# Reading an Aromatic Patch with a Basic Rim

The target is a DUF1801 domain-containing protein from Bacteroidota, and the binder is a 92-residue helical minibinder. The site poses two chemical problems side by side. On its strands lies a patch of tyrosine, tryptophan and leucine, which calls for apolar contact. Around it sit lysines and arginines, which call for acids and hydrogen bonds. A good binder must serve both. Nothing here has been measured at the bench: structures and rankings alike are computed.

Target sequence: MKEGNFYFRQVEPIQSCMLAMRDLILGFSETIEETVKYGSPCFLYLGKPLVYLWIDKKTKAPYFLFVEGRYINHPRLEQGDRKRMKIYAVTPETDINKDEVEEILGLAMEVQLSLNKKKKK

Starting binder sequence: SAEELLREVKELIRAIVESDGPDVNVIELLSELEDLVREYVRLAREGRSRERRERRRRVARRIIEILERLERLPNLDNPRDLIRRIIRILRQ

Predicted structure:
């Protein structure tokens, strides 16, 4: 499948780094499902996008893109000019800080659960 | 029509993804665009109260704002005609 090949199209060290990012997300909770949206890996929680993985076109640095970042306050998340989403940037030559990313994933899932309960009301 | 809007927006998103590959700002715009189009179609299908017409017009204006931002992005040449067609549908 063309969308399923996103990771294997990347050059090293980007490919290995992004596969580790993927494994970290999927390993965090069995309730997270991987798909492809807008040409990029997309991870769903409660049927809605939780986080995307992408690569900055200029720097070639991989990042996590947290969809509801606006409700997550964490020193490693960058909002920039965005109104909703926030970025956690990764340095491909360095090990990913698993504890830090899992902390943010937990916060993101809590936000999404809270927003889902408001819709069901 | 709502069906025409859905077809054209799906085609626009495919063209953007296939032509340039999205950066982070494009992903956010496309995500917001899809949310707003779903809301517009829902309002169009649920009835014709004055309140719903007014909400639908507000949603349409926000969709047009996003489409105009997409049109201004560098290296986004191919879908300009499609963007303008969608704006025309929303202004009917």
């Amino acid at each position: 499948m063309k969308e399923g090949n996103f990771y294997f199209r990347q050059v090293e060290p980007i490919q290995s780094c992004m596969l580790a990012m993927r494994d970290l997300i999927l390993g965090f909770s069995e309730t997270i499902e991987e798909t492809v949206k807008y040409g990029s890996p997309c991870f769903l929680y409660l049927g809605k996008p939780l986080v995307y993985l992408w690569i900055d076109k200029k720097t070639k640095a991989p990042y996590f893109l947290f969809v509801e970042g606006r409700y997550i306050n964490h020193p490693r998340l960058e909002q920039g000019d965005r109104k909703r989403m926030k970025i956690y940037a990764v340095t491909p030559e360095t090990d990913i800080n698993k504890d830090e990313v899992e902390e943010i994933l937990g916060l993101a899932m809590e936000v999404q659960l809270s927003l889902n309960k408001k819709k069901k009301k | 029509s709502a069906e025409e809007l859905l077809r054209e927006v799906k085609e626009l998103i495919r063209a953007i993804v296939e032509s340039d590959g999205p950066d982070v700002n494009v992903i956010e715009l496309l995500s917001e665009l899809e949310d707003l189009v779903r809301e517009y179609v829902r309002l169009a299908r649920e009835g014709r109260s004055r309140e719903r017409r007014e909400r639908r017009r507000r949603v349409a204006r926000r969709i047009i704002e996003i489409l105009e931002r997409l049109e201004r992005l560098p290296n986004l040449d191919n879908p300009r005609d499609l963007i303008r067609r969608i704006i025309r549908i929303l202004r009917q």

In the starting model, the binder's helix 2 does most of the work. Its Ile27 sits on target Tyr38, Tyr52, Trp54 and Leu65, while its Glu28, Glu34 and Asp35 face target Arg82, Lys37 and Arg84. Each mutant below is compared with the incumbent, the best design so far.

## P22L

Q: Binder Pro22, in the loop before helix 2, packs against target Trp54 and hydrogen-bonds to it through its backbone. What does leucine do here?

A: The mutant ranks level with the incumbent, which stays. Leu22 still packs on Trp54, but its backbone bond moves to target Lys57. Gly21 loses its own bond to Lys57, and Ile27 loses Tyr52. The likely reading is an even trade.

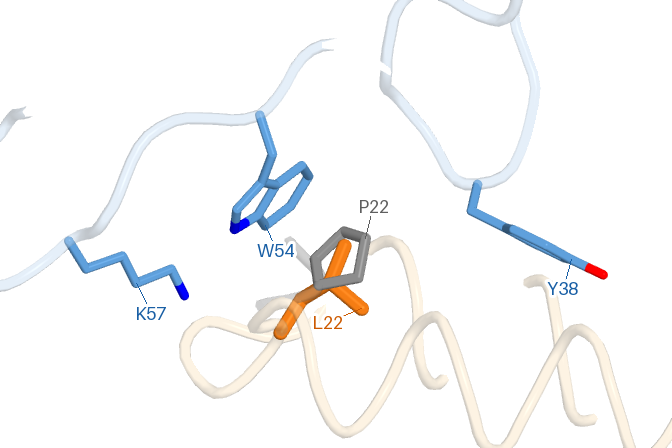
P22L, with the old side chain gray, the new one orange, and target Tyr38, Trp54 and Lys57 blue. The close-ups each come from a single predicted structure, whose polar contacts are dashed; the description keeps to bonds found in a majority of the models.

## R38E

Q: Binder Arg38, on helix 2, has no steady target contact. What if its charge is reversed?

A: There is no real change in rank, and the incumbent stays. Glu38 only grazes target Lys48, probably too weak a contact to matter.

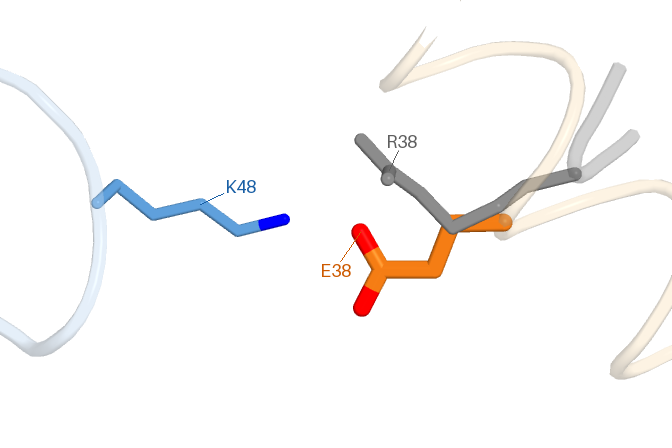
R38E beside target Lys48.

## I27Y + E28D + S31I

Q: Three mutations fall on helix 2. Binder Ile27 covers target Tyr38, Tyr52, Trp54 and Leu65; Glu28 packs on Arg82 and Met85 and bonds to the backbone of Arg84 and Met85; Ser31 lightly touches Tyr38, Arg84 and Met85. Can tyrosine, aspartate and isoleucine replace them?

A: This mutant ranks far worse, and the incumbent stays. The model gives no trustworthy placement for the new residues, so their contacts can't be read. Tyrosine's bulk may be part of the trouble, but the three mutations aren't separated.

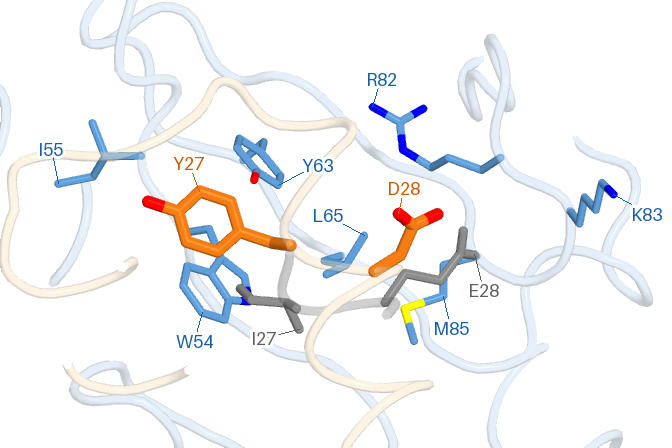
I27Y and E28D near target Trp54, Leu65, Arg82 and Met85.

## L30F

Q: Binder Leu30, on helix 2, packs on target Tyr38 and hydrogen-bonds to it through its backbone. Does a larger, aromatic side chain suit this spot?

A: It ranks about the same, so the incumbent stays. Phe30 keeps the packing but loses the backbone bond; added apolar surface may offset that loss.

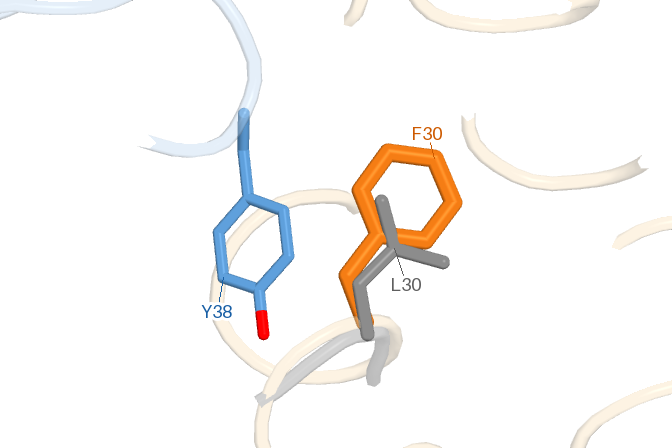
L30F against target Tyr38.

## I27L

Q: Binder Ile27 sits over target Tyr38, Tyr52, Trp54 and Leu65. What if it becomes leucine, its isomer?

A: The mutant ranks worse, and the incumbent stays. Leu27 keeps all four contacts and adds Met85, so the contact list doesn't explain the drop. Side-chain shape may matter here.

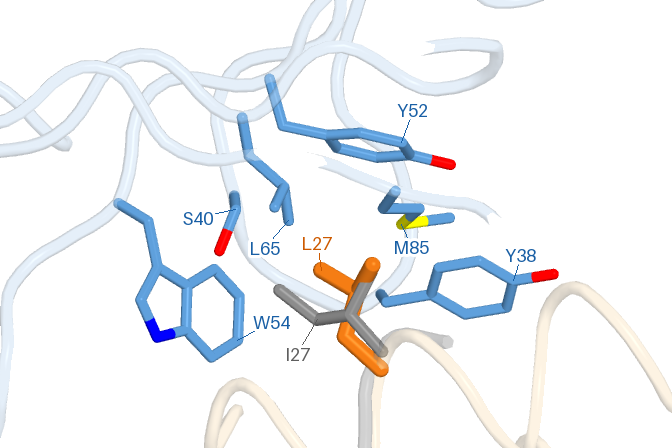
I27L over target Tyr38, Tyr52, Trp54 and Leu65.

## V24A

Q: Binder Val24, near the start of helix 2, packs on target Tyr63, Leu65 and Arg82. What does trimming it to alanine do?

A: It ranks better and becomes the incumbent. Ala24 keeps those contacts, reaches Ile87 and gains a backbone hydrogen bond to Tyr63, though Ile27 loses Trp54. The smaller side chain may allow a closer fit.

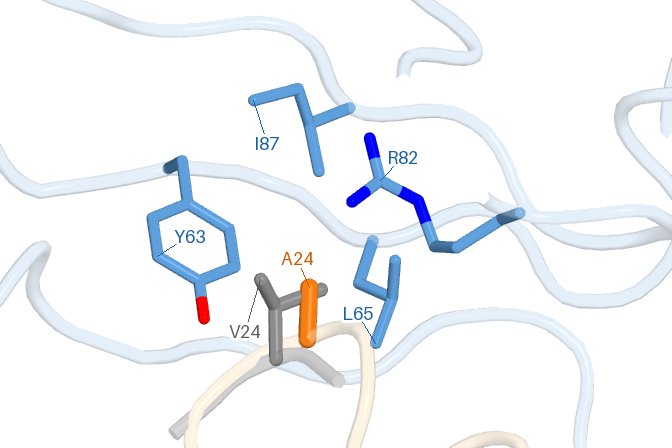
V24A near target Tyr63, Leu65, Arg82 and Ile87.

## P22L + S31T + E32N

Q: On the V24A background, binder Pro22 packs on target Tyr38 and bonds to Trp54 through its backbone, Ser31 makes a backbone bond to Tyr38, and Glu32 has no steady contact. What do leucine, threonine and asparagine do together?

A: The mutant ranks better and is the new incumbent. Leu22 packs on both Tyr38 and Trp54 and keeps its backbone bond. Thr31 hydrogen-bonds to Tyr52 and packs on Met85, while Asn32 hydrogen-bonds to Arg84. Binder Arg69 no longer sits near the like charge of Lys83, though Gly21 loses its bond to Lys57. The new polar contacts plausibly help, but the gain belongs to the set.

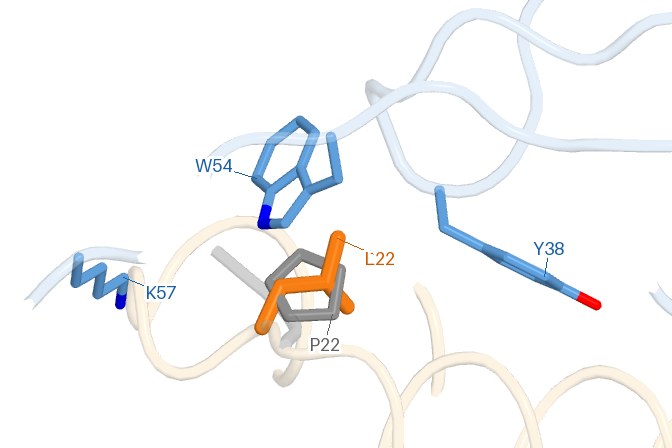
P22L near target Tyr38, Trp54 and Lys57.

## I27M + R52V + R85A

Q: Binder Ile27 now packs on target Tyr52, Trp54 and Leu65. Arg52 on helix 3 and Arg85 on helix 4 have no steady target contact. What happens with methionine, valine and alanine?

A: It ranks on a par with the incumbent, which stays. Met27 holds the same three target residues, and the other two positions still touch nothing steadily. Methionine is also apolar, which may be why it passes.

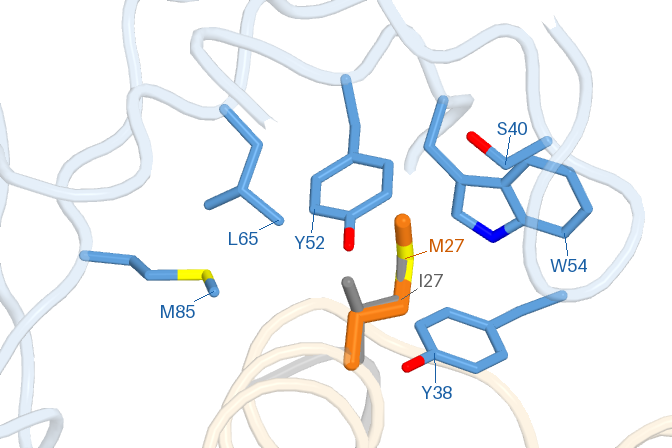
I27M, from the triple mutant, near target Tyr52, Trp54 and Leu65.

## G21P + I27M + R80K

Q: Binder Gly21, in the loop, barely reaches target Lys57; Ile27 packs on Tyr52, Trp54 and Leu65; Arg80, on helix 4, makes no steady contact. How do proline, methionine and lysine fare?

A: The rank hardly moves, and the incumbent stays. Pro21 gains a backbone bond to Lys57 as neighboring Asp20 loses one, and Met27 again covers the same residues. One bond seems to stand in for the other.

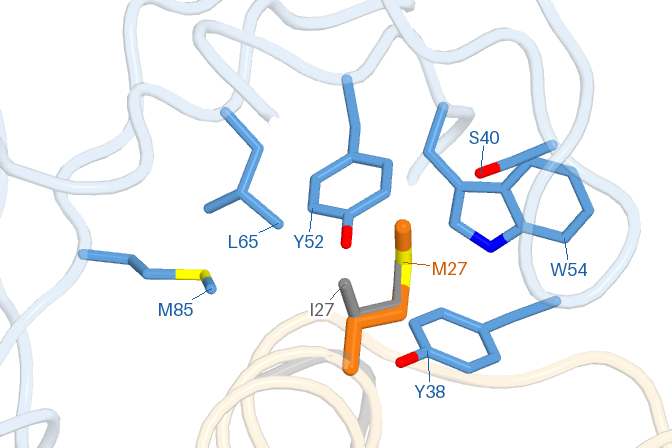
I27M, from the G21P + I27M + R80K mutant, near target Tyr52, Trp54 and Leu65.

## E46R

Q: Binder Glu46, on helix 2, has no steady target contact. Does swapping acid for base matter?

A: It makes no clear difference, and the incumbent stays. Arg46 finds no steady contact either, which fits the flat result.

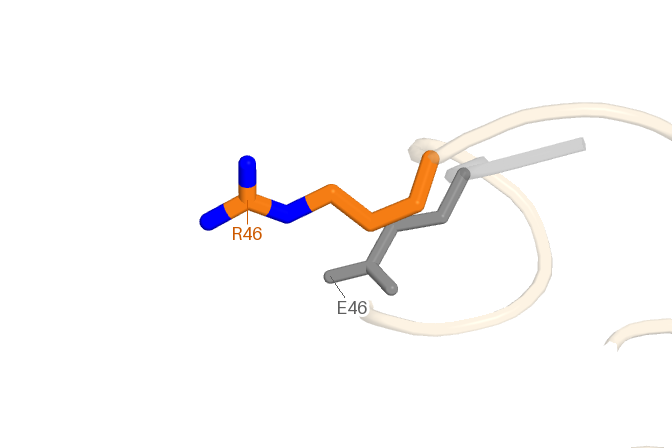
E46R, with no target residue close enough to draw.

## G21Y + N25W + D35Q

Q: Binder Gly21 barely reaches target Lys57, Asn25 hydrogen-bonds to Asp81 and Arg82, and Asp35 forms a salt bridge with Arg84. What if they become tyrosine, tryptophan and glutamine?

A: The mutant ranks about equal, and the incumbent stays. Tyr21 and Trp25 make only slight contacts, while Gln35 keeps a hydrogen bond to Arg84 without the charge. The lost polar contacts don't show in the rank; something in the set may compensate.

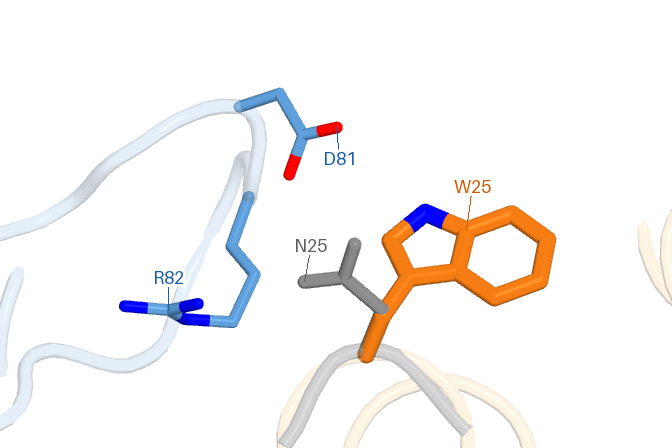
N25W near target Asp81 and Arg82.

## I27K

Q: Binder Ile27 packs on target Tyr52, Trp54 and Leu65. Can a lysine take its place?

A: It ranks worse, and the incumbent stays. Lys27 still packs on Trp54 and Leu65 but loses Tyr52; Leu22 also loses Trp54, and Ala24 its bond to Tyr63. A charged group is probably a poor fit for this apolar patch.

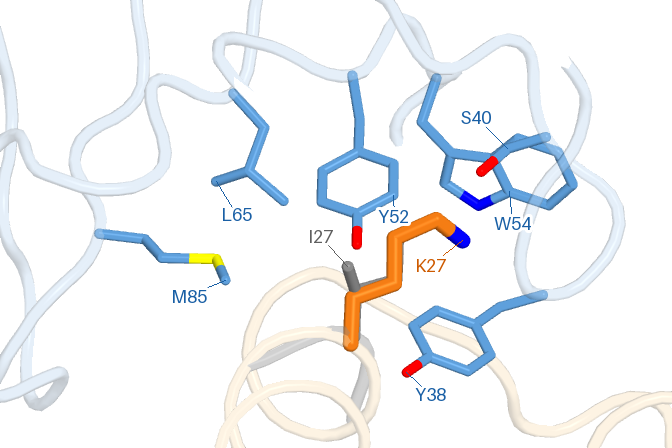
I27K near target Tyr52, Trp54 and Leu65.

## V17M + L22F + L30Q

Q: Three binder residues touch target Tyr38: Val17 on helix 1, Leu22 in the loop and Leu30 on helix 2. Leu22 also packs on and bonds to Trp54, and Leu30 has a backbone bond to Tyr38. How do methionine, phenylalanine and glutamine do?

A: This one ranks far worse, and the incumbent stays. The packing contacts all survive; only the backbone bond from position 22 to Trp54 disappears. That seems too little to account for so large a fall, and the mutations can't be told apart.

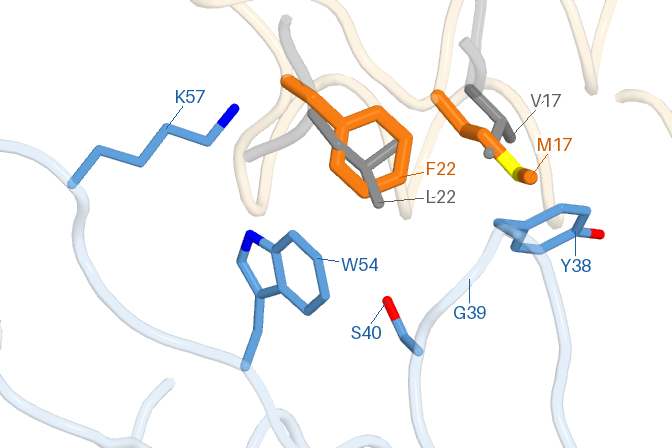
V17M and L22F near target Tyr38 and Trp54.

## E28M

Q: Binder Glu28 packs on target Arg82, Arg84 and Met85, and its side chain hydrogen-bonds to the backbone of Lys83, Arg84 and Met85. What if it becomes methionine?

A: The mutant ranks far worse, and the incumbent stays. Met28 keeps the packing but none of the hydrogen bonds; Asn25 also loses its bonds to Asp81 and Arg82. Methionine has neither the charge nor the hydrogen-bonding oxygens of glutamate, the probable cause.

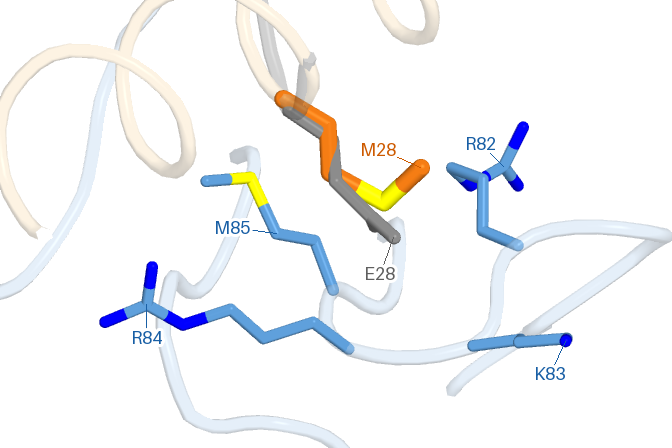
E28M near target Arg82, Lys83, Arg84 and Met85.

## R38E, on the newer background

Q: Binder Arg38 still has no steady target contact. Does glutamate act differently now?

A: It ranks about the same, and the incumbent stays. Glu38 now forms a salt bridge with target Lys48, yet this lone charge pair seems to add little.

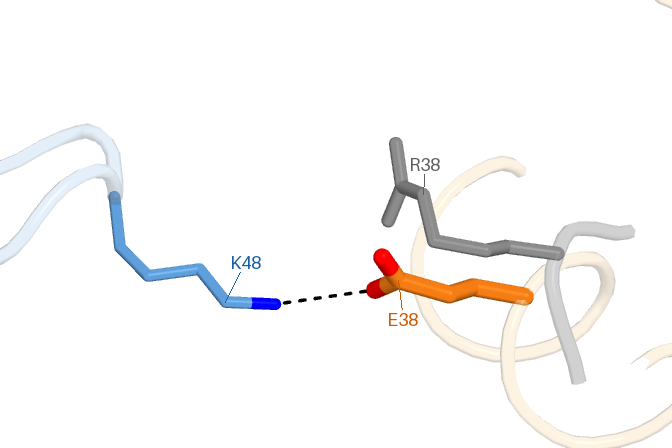
R38E beside target Lys48, on the newer background.

## I27M alone

Q: What does methionine do by itself at binder position 27, where isoleucine packs on target Tyr52, Trp54 and Leu65?

A: It ranks level, and the incumbent stays. All three contacts persist, suggesting that methionine's apolar side chain is an adequate substitute.

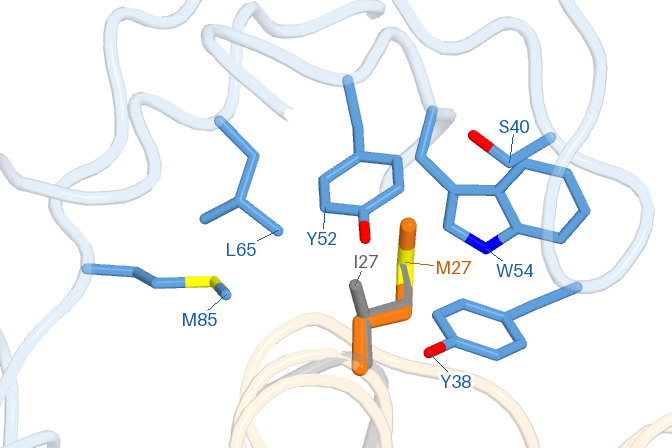
I27M as a single mutation, near target Tyr52, Trp54 and Leu65.

## I13E + L22P + E28Q

Q: Binder Ile13, on helix 1, packs on target Tyr38; Leu22 packs on Tyr38 and Trp54; Glu28 bonds to the backbone of Lys83, Arg84 and Met85. What do glutamate, proline and glutamine do?

A: The mutant ranks worse, and the incumbent stays. Glu13 still packs on Tyr38, Pro22 loses its packing on Trp54, and Gln28 drops the bond to Lys83. Gly21 regains its bond to Lys57, but Glu34 no longer packs on Tyr38. Lost apolar contact and lost charge may both contribute.

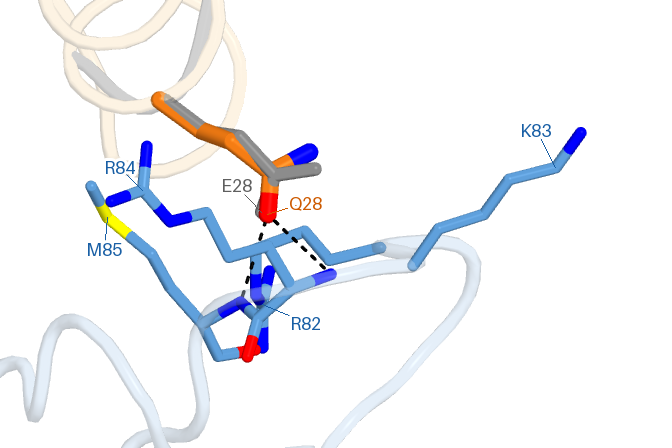
E28Q near target Arg82, Lys83, Arg84 and Met85.

## A24T + N25S + E34Q

Q: Binder Ala24 packs on target Tyr63, Leu65, Arg82 and Ile87 and has a backbone bond to Tyr63. Asn25 bonds to Asp81 and Arg82, and Glu34 pairs with Lys37 while also touching Tyr38. Can threonine, serine and glutamine replace them?

A: It ranks far worse, and the incumbent stays. Thr24 gives up Tyr63 and Ile87, Ser25 bonds only to Asp81, and Gln34 keeps Tyr38 but not the salt bridge. Losing that charge pair may hurt, though its share is unknown.

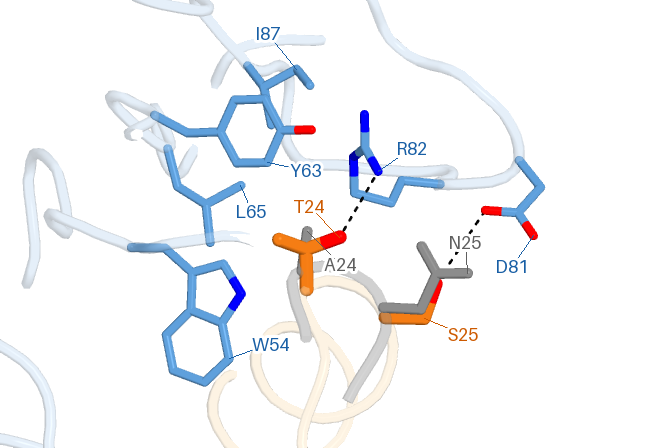
A24T and N25S near target Tyr63, Leu65, Asp81 and Arg82.

## The final design

The best design is the start plus P22L + V24A + S31T + E32N, predicted to rank far better than the start.

Final binder sequence: SAEELLREVKELIRAIVESDGLDANVIELLTNLEDLVREYVRLAREGRSRERRERRRRVARRIIEILERLERLPNLDNPRDLIRRIIRILRQ

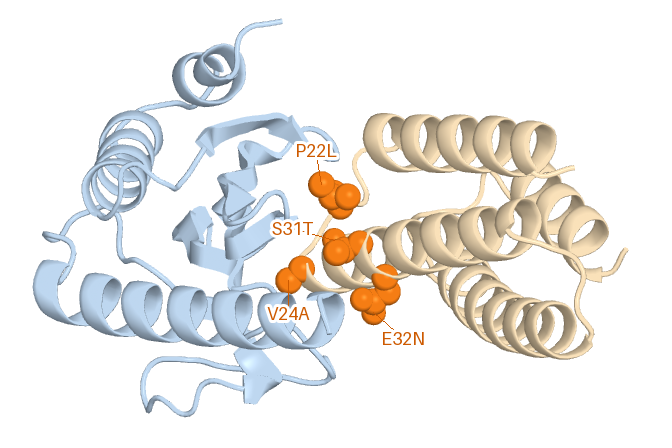
The final complex, with the target pale blue, the binder pale orange and the side chains changed from the start as orange spheres.

## What this target wants from a binder

The predictions favor an apolar residue at binder position 27, over target Tyr52, Trp54 and Leu65. Isoleucine and methionine serve equally, while leucine and lysine rank worse, so being apolar isn't enough. Position 24 favors small alanine over valine.

Position 28 favors glutamate, which meets the backbone of the target's basic loop; methionine is the clearest single mutation to avoid. Glutamate at 34, facing Lys37, looks worth keeping, though it was changed only alongside others.

Around Tyr38, position 30 accepts leucine or phenylalanine. Leucine at 22 is neutral alone but belongs to a winning set with Thr31 and Asn32, whose separate shares are unknown. Positions 38 and 46 offer little to gain from a change of charge.